The target is HypA, a hydrogenase maturation nickel metallochaperone from Flavobacteriales.

Target sequence: MHEIYLIRNTFERIEEEFPEKFKRVSEIHLKVGLLSNVQPILITNAFKAFVMEFPEYYNTQLIVDTLDVIIECECGAKTVIEKNRFVCKSCNKPCRNIIQGEELYINEIKFNNNNEYN

Starting binder sequence: QNEEESEDDSKRVIRVFGFFKDAGGRPRVALLTFELNSNGEWELASVDDPEAREAAEKVAPDLRAQ

All structures and binding outcomes here are predicted by computation; none has been measured.

## Design 1

Problem: The starting binder is the first reference. Its Gln1 makes a backbone hydrogen bond with target Ile109, while Glu3 and Asp48 form salt bridges with target Lys21 and Arg13, respectively. What follows from mutating Gln1 to Tyr, Glu3 to Trp and Asp48 to Trp?

Solution: The design ranks worse, and the reference stays. No reliable pose emerges, so the new contacts are unknown. Tryptophan cannot form either salt bridge, which may contribute.

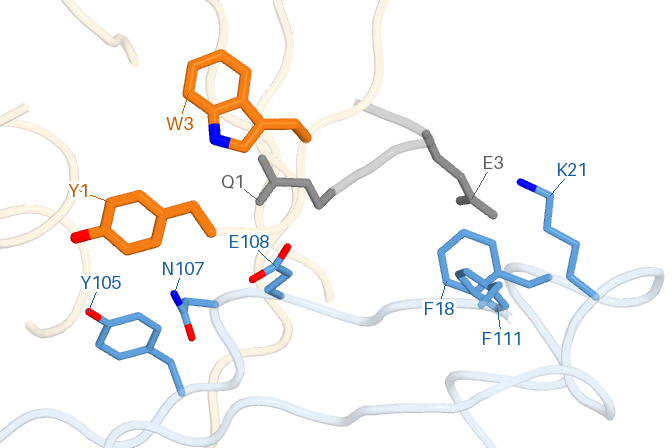
Glu3 to Trp and Gln1 to Tyr, overlaid on the reference pose near target Phe18, Lys21 and Phe111, with old side chains gray, new ones orange and target residues blue. Dashes in these pictures mark polar contacts in a single prediction; the text counts only contacts that most of the models share.

## Design 2

Problem: Binder Arg15 grazes target Glu17, and Val59 rests against target Tyr105. Binder Phe19, on the second strand, nestles among target Leu6, Leu30, Leu104, Tyr105 and Ile106. How do Arg15 to Trp, Phe19 to Thr and Val59 to Phe fare?

Solution: Together they are predicted to be harmful and are dropped. The binder cannot be placed with confidence. Small, polar threonine probably fills the hydrophobic site poorly, though the other mutations may matter too.

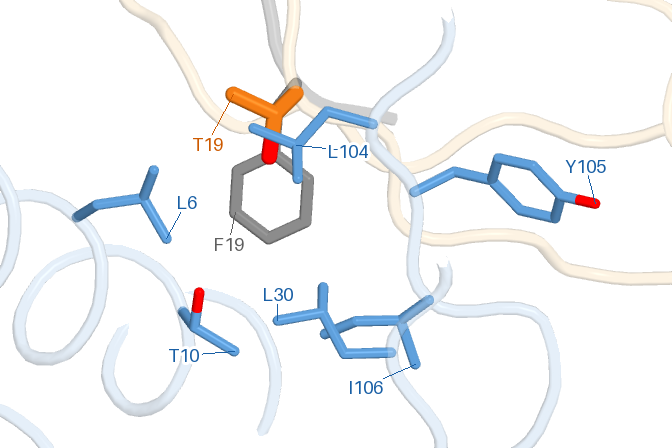
Phe19 to Thr, overlaid on the reference pose among target Leu6, Leu30, Leu104 and Ile106.

## Design 3

Problem: Binder Glu3, on the first strand, pairs with target Lys21, while loop residue Glu5 has no lasting contact. What do Glu3 to Leu and Glu5 to Ala do?

Solution: This design ranks better and becomes the reference. Leu3 lies against target Phe18 and Ile109, and Ala5 stays free. Binder Lys58 and Asp62 gain contacts with target Glu102 and Gln100, while binder Gln1 and Leu31 lose theirs. Trading a salt bridge for hydrophobic burial plausibly helps, but neither mutation is tested alone.

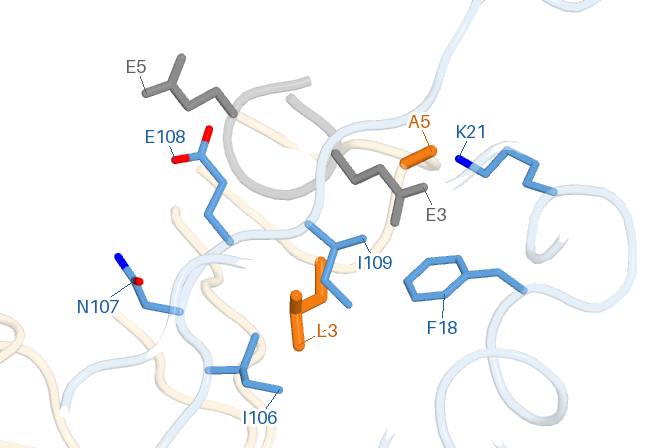
Glu3 to Leu and Glu5 to Ala near target Phe18, Lys21 and Ile109, with the old binder overlaid on the new pose.

## Design 4

Problem: On the binder's second strand, Ile14 makes no stable contact and Gly18 brushes target Leu104 and Tyr105. On its third, Val29 meets target Asn9 and Arg13. What comes of Ile14 to Arg, Gly18 to Pro and Val29 to Ile?

Solution: The design is predicted to bind far more tightly and is the new reference. Arg14 hydrogen-bonds to target Asn107, Ile29 additionally reaches target Thr10, and Pro18 touches as lightly as glycine did. The pose shifts: binder Leu3 loses its packing, and Phe17 exchanges target Ile14 for Phe18. The added bond, fuller packing and a stiffer backbone may all contribute.

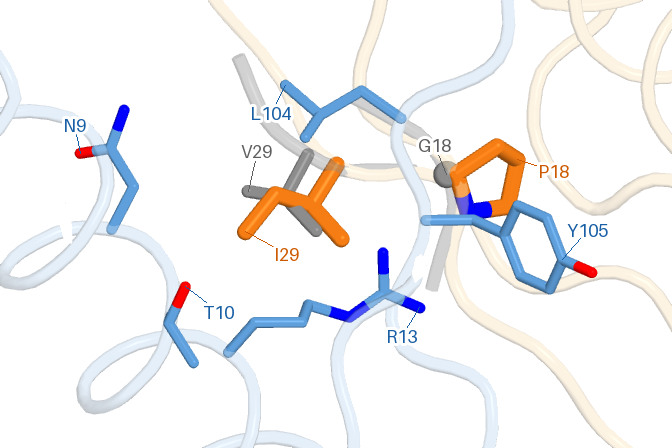
Val29 to Ile and Gly18 to Pro, with target Asn9, Thr10, Arg13, Leu104 and Tyr105.

## Design 5

Problem: Binder Phe17, on the second strand, contacts target Arg13, Glu17, Phe18, Ile106 and Ile109. Lys58, on the binder's helix, leans on target Glu102. How do Phe17 to Val and Lys58 to Arg compare with the reference?

Solution: The pair ranks far worse and is discarded. There is no trustworthy pose to inspect. Arginine preserves the charge, so the likelier cause is that valine cannot cover the surface the ring did.

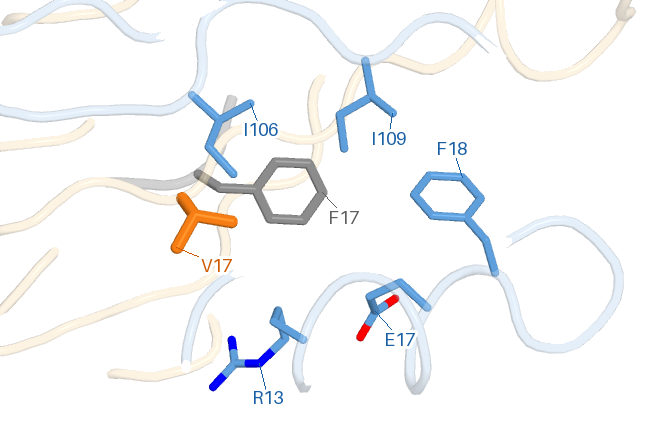
Phe17 to Val, with target Arg13, Glu17, Phe18, Ile106 and Ile109.

## Design 6

Problem: Binder Ile29 sits against Asn9, Thr10 and Arg13 of a target helix. Binder Asp62 hydrogen-bonds to target Tyr105 but lies near the similarly charged Glu103. What is the effect of Ile29 to Val and Asp62 to His?

Solution: Binding is predicted to be weaker, so the reference holds. Val29 no longer reaches Thr10, and His62 only skims target Ile99, Gln100 and Glu103. The lost packing and hydrogen bond apparently outweigh any relief from repulsion.

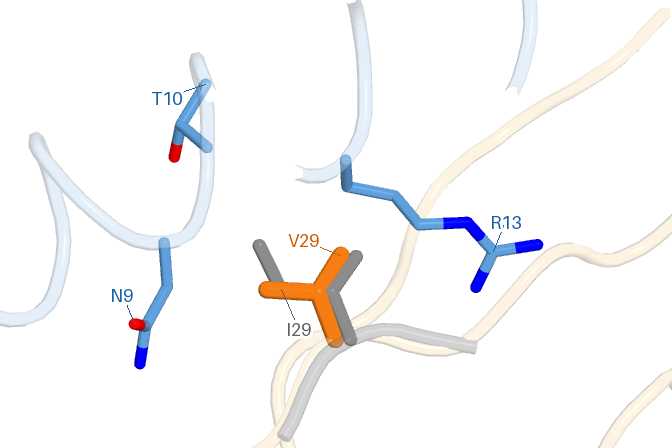
Ile29 to Val beside target Asn9, Thr10 and Arg13.

## Design 7

Problem: Binder Glu4 has no consistent partner. Among the binder's loop residues, Ala30 grazes target Arg13 and Asp48 forms a salt bridge with it. What happens with Glu4 to Asp, Ala30 to Arg and Asp48 to Thr?

Solution: The set is predicted to be very harmful and is not kept. None of the new residues holds a contact. The pose shifts, and despite some gains elsewhere, binder Phe19 loses target Leu30 and Ile29 loses target Thr10. Removing Arg13's acidic partner while adding a positive charge nearby is a likely cause.

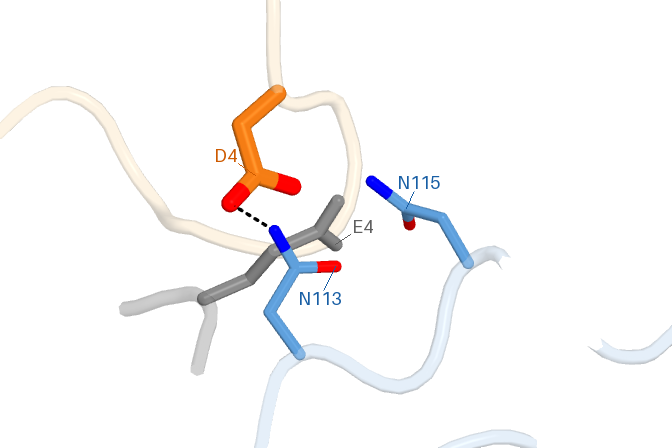
Glu4 to Asp with target Asn113 and Asn115, the old binder overlaid on the new pose.

## Design 8

Problem: Binder Phe17 spans the target's helix and strand, pairing its backbone with target Ile106. Its neighbor Pro18 lightly touches target Leu104 and Tyr105. Where do Phe17 to Ile and Pro18 to Ile rank?

Solution: They rank far worse, leaving the reference unchanged. Ile17 keeps the backbone bond but contacts only Ile106, while Ile18 presses against Tyr105. The binder shifts, and its Arg14 lets go of target Asn107. The added contact at position 18 seems a poor exchange for the ring's reach.

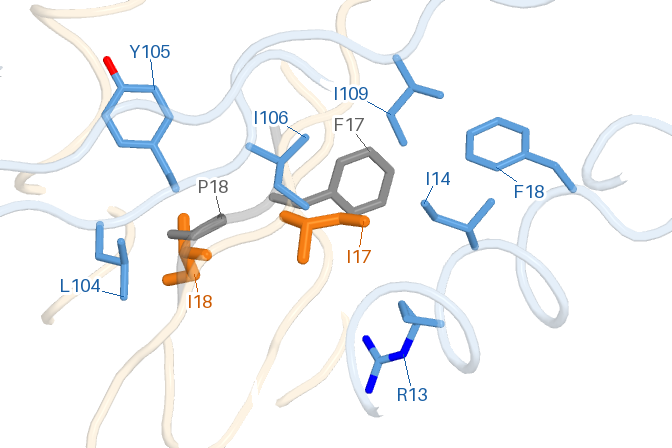
Phe17 to Ile and Pro18 to Ile, with target Arg13, Phe18, Tyr105 and Ile106.

## Design 9

Problem: Binder Gln1 now has no regular contact, Pro18 skims target Leu104 and Tyr105, and Lys58 rests on target Glu102. What results from Gln1 to Ile, Pro18 to Val and Lys58 to Asn?

Solution: The design is predicted to bind more weakly and is set aside. Ile1 stays free, Val18 meets Tyr105, and Asn58 only brushes target Ile99 and Glu103. The pose moves, again breaking binder Arg14's hydrogen bond. Losing proline's constraint, or a positive charge beside an acidic loop, could be responsible.

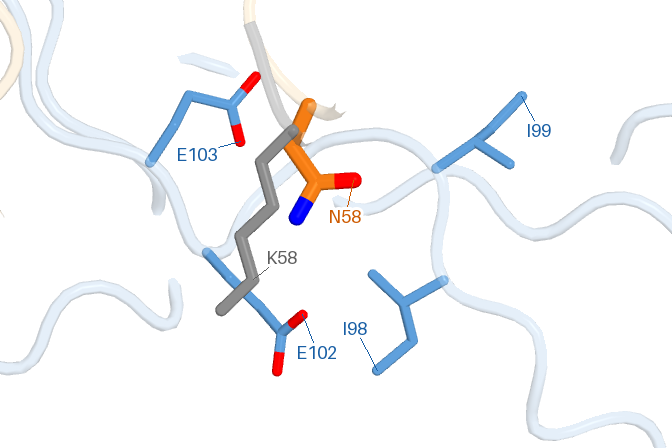
Lys58 to Asn near target Ile98, Ile99, Glu102 and Glu103.

## Design 10

Problem: Binder Asn2 and Ser6 lack stable contacts, whereas Lys58 lies against target Glu102. How does the binder respond to Asn2 to Phe, Ser6 to Glu and Lys58 to Phe?

Solution: It ranks worse, and the reference remains. Phe2 finds no partner, Glu6 gains a salt bridge with target Lys21, and Phe58 scarcely reaches target Glu103. Binder Pro27 also loses its backbone hydrogen bond to target Asn9. Phenylalanine probably suits the acidic loop less well than lysine.

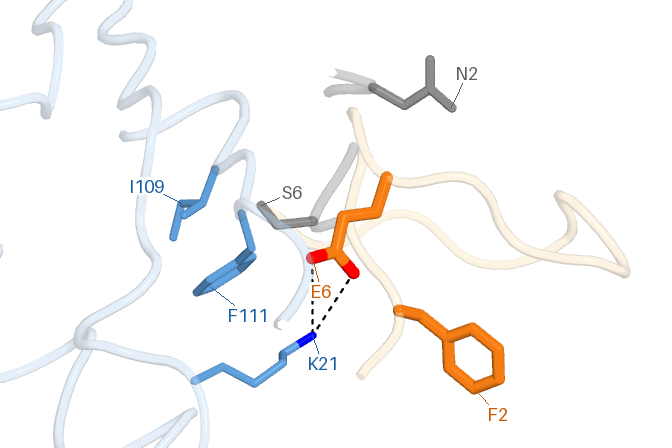
Ser6 to Glu and Asn2 to Phe near target Lys21, Ile109 and Phe111, with the old binder overlaid on the new pose.

## Design 11

Problem: Binder Arg14 hydrogen-bonds to target Asn107, and Pro27 has a backbone bond to target Asn9. Binder Phe19 fills the site around target Leu6, Leu30 and Ile106. What do Arg14 to Asn, Phe19 to Leu and Pro27 to Tyr bring?

Solution: Much weaker binding is predicted, and none carries forward. The pose is too uncertain to give contacts. Leucine is hydrophobic but may lack the necessary breadth, and the shorter Asn14 may not reach Asn107.

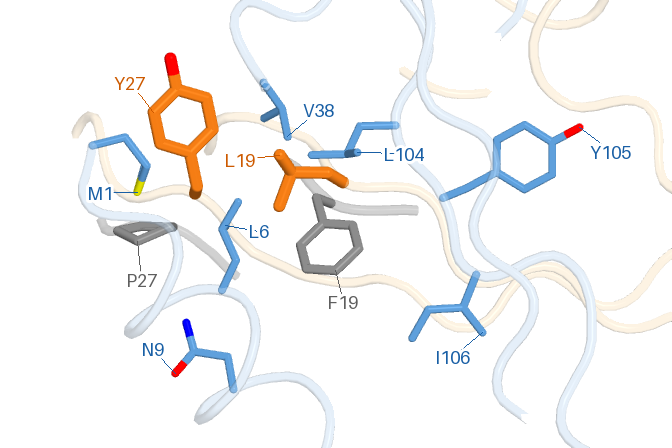
Phe19 to Leu and Pro27 to Tyr, overlaid on the reference pose near target Leu6, Asn9, Leu104 and Ile106.

## Design 12

Problem: Binder Val16 lies against target Tyr105 and Asn107, and Phe17 reaches from target Arg13 across to Ile106 and Ile109. What is predicted for Val16 to Thr and Phe17 to Leu?

Solution: The design ranks far worse, so the reference stands. No dependable pose is found. This fits a need for a ring at position 17, although making position 16 more polar could also be costly.

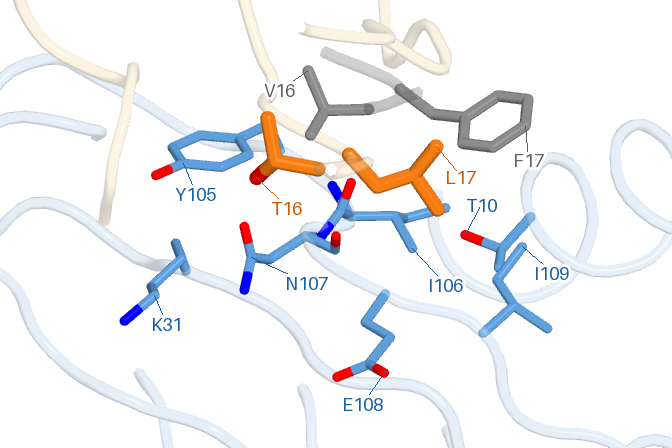
Phe17 to Leu and Val16 to Thr, overlaid on the reference pose near target Tyr105, Ile106, Asn107 and Ile109.

## Design 13

Problem: Binder Asn2 has no persistent contact, while Ile29 covers target Asn9, Thr10 and Arg13. How do Asn2 to Ser and Ile29 to Thr perform?

Solution: These mutations are predicted to be harmful and are left behind. Ser2 remains unengaged. Thr29 keeps its backbone hydrogen bond and packing with Arg13 but loses Asn9 and Thr10. Like valine, threonine is smaller than isoleucine and probably covers this helix less well.

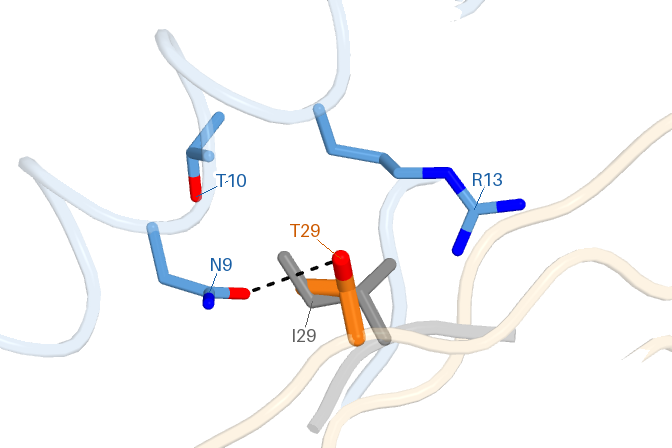
Ile29 to Thr beside target Asn9, Thr10 and Arg13.

## Design 14

Problem: Binder Arg14 bonds to target Asn107, and Phe19 occupies its hydrophobic site while pairing backbones with target Leu104. What follows from Arg14 to Glu and Phe19 to Met?

Solution: The design is predicted to bind far more weakly and is dropped. Its placement is uncertain. Flexible methionine may be a poor substitute for a flat ring, but its effect cannot be separated from the charge reversal at position 14.

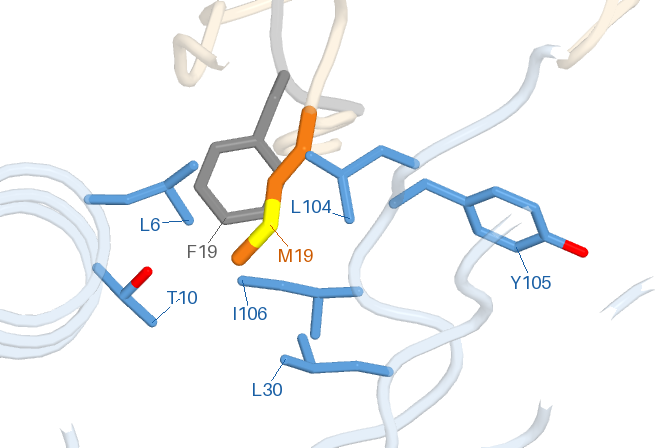
Phe19 to Met among target Leu6, Leu30, Leu104 and Ile106.

## Design 15

Problem: Neither Glu4, on the binder's first strand, nor Ala65, on its helix, keeps in contact with the target. What comes of Glu4 to Ser and Ala65 to Arg?

Solution: The pair is predicted to be helpful, and this design becomes the reference. Ser4 stays free, while Arg65 hydrogen-bonds to target Gln100 despite lying near the positive target Lys78. That bond may explain the gain, as may a less negative binder facing the target's acidic loop.

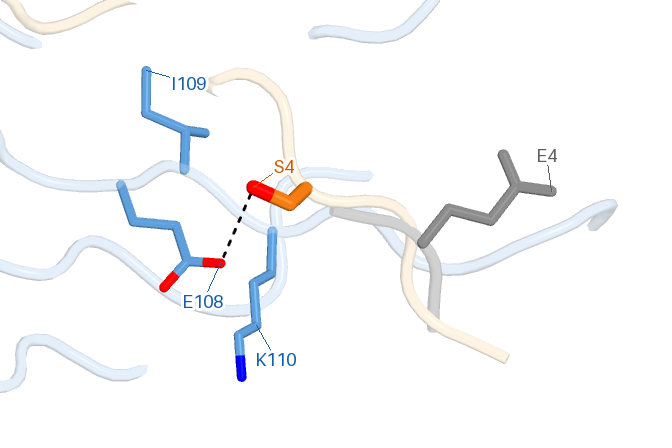
Glu4 to Ser with target Glu108, Ile109 and Lys110, the old binder overlaid on the new pose.

## Design 16

Problem: Binder Phe17 contacts target Arg13, Glu17, Phe18, Ile106 and Ile109, while binder loop residue Leu31 just brushes Arg13 and Glu17. How do Phe17 to Tyr and Leu31 to Ile fare?

Solution: They rank worse and are not adopted. Ile31 settles against Arg13 and Glu17, but Tyr17 retains only Ile106 and Ile109, along with its backbone bond. The added hydroxyl may keep the ring from seating as phenylalanine does.

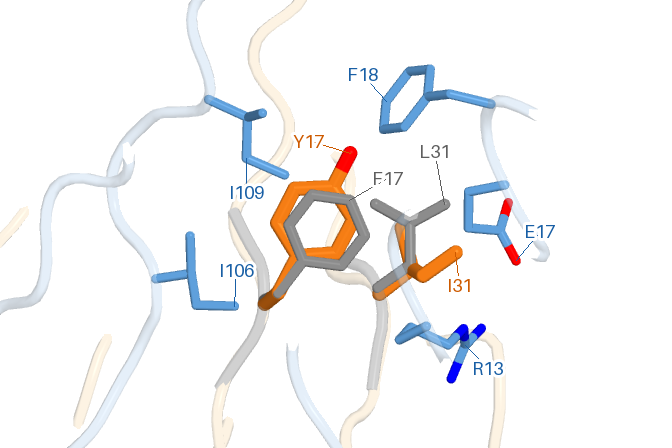
Phe17 to Tyr and Leu31 to Ile, with target Arg13, Glu17, Phe18, Ile106 and Ile109.

## Design 17

Problem: Binder Ser4 has no lasting partner, and Pro18 grazes target Leu104 and Tyr105. What is the effect of Ser4 to Leu and Pro18 to Met?

Solution: Predicted binding is weaker, and the reference is retained. Leu4 stays free and Met18 rests on Tyr105. Some packing is gained elsewhere, but binder Arg14 and Val16 lose target Asn107, and Lys58 loses target Glu102. As with isoleucine and valine, replacing proline seems to disturb the neighboring strand contacts.

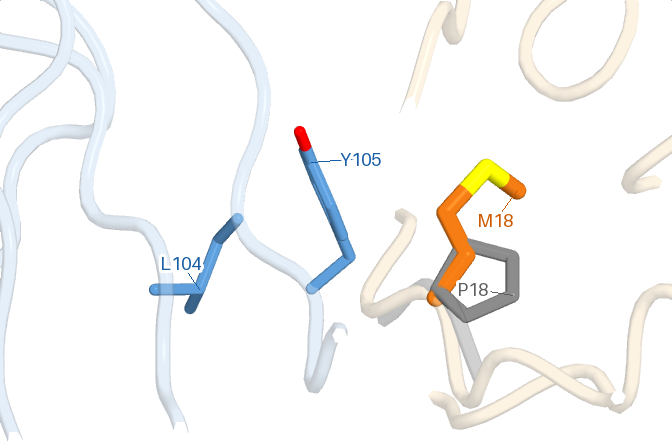
Pro18 to Met beside target Leu104 and Tyr105.

## What the target favors

Design 15 is the best overall, ranking far better than the start with a confidently predicted interface. It carries Glu3 to Leu, Glu4 to Ser, Glu5 to Ala, Ile14 to Arg, Gly18 to Pro, Val29 to Ile and Ala65 to Arg.

Final binder sequence: QNLSASEDDSKRVRRVFPFFKDAGGRPRIALLTFELNSNGEWELASVDDPEAREAAEKVAPDLRRQ

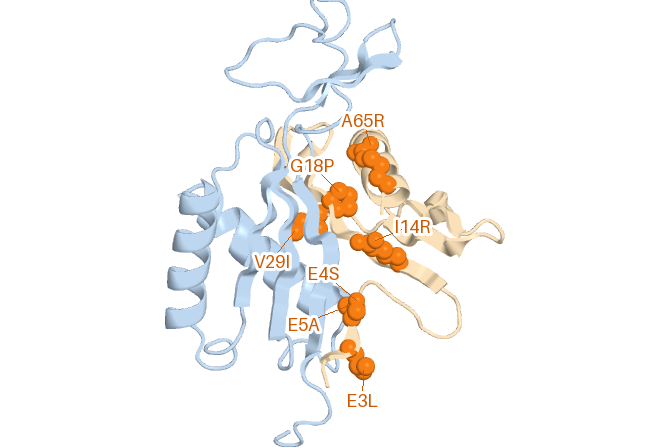
The final complex, with the target pale blue, the binder pale orange and side chains that differ from the start as orange spheres.

The predictions favor a binder strand that pairs with the backbone of target Leu104 and Ile106 and presents phenylalanine at positions 17 and 19. On that strand they also favor Arg14 and Val16 against target Asn107, and proline at 18. Facing the target helix, they prefer isoleucine's hydrophobic bulk at binder position 29 and an acid at 48 for target Arg13. On the binder's helix, they favor Lys58 beside target Glu102, Val59 and Asp62 against target Tyr105, and Arg65 reaching target Gln100.

Because mutations come in groups, each preference is an inference. The predictions disfavor replacing either phenylalanine, even with another hydrophobic residue, as well as shrinking position 29, exchanging Pro18 for a larger hydrophobic side chain, or removing the charge at 14, 48 or 58.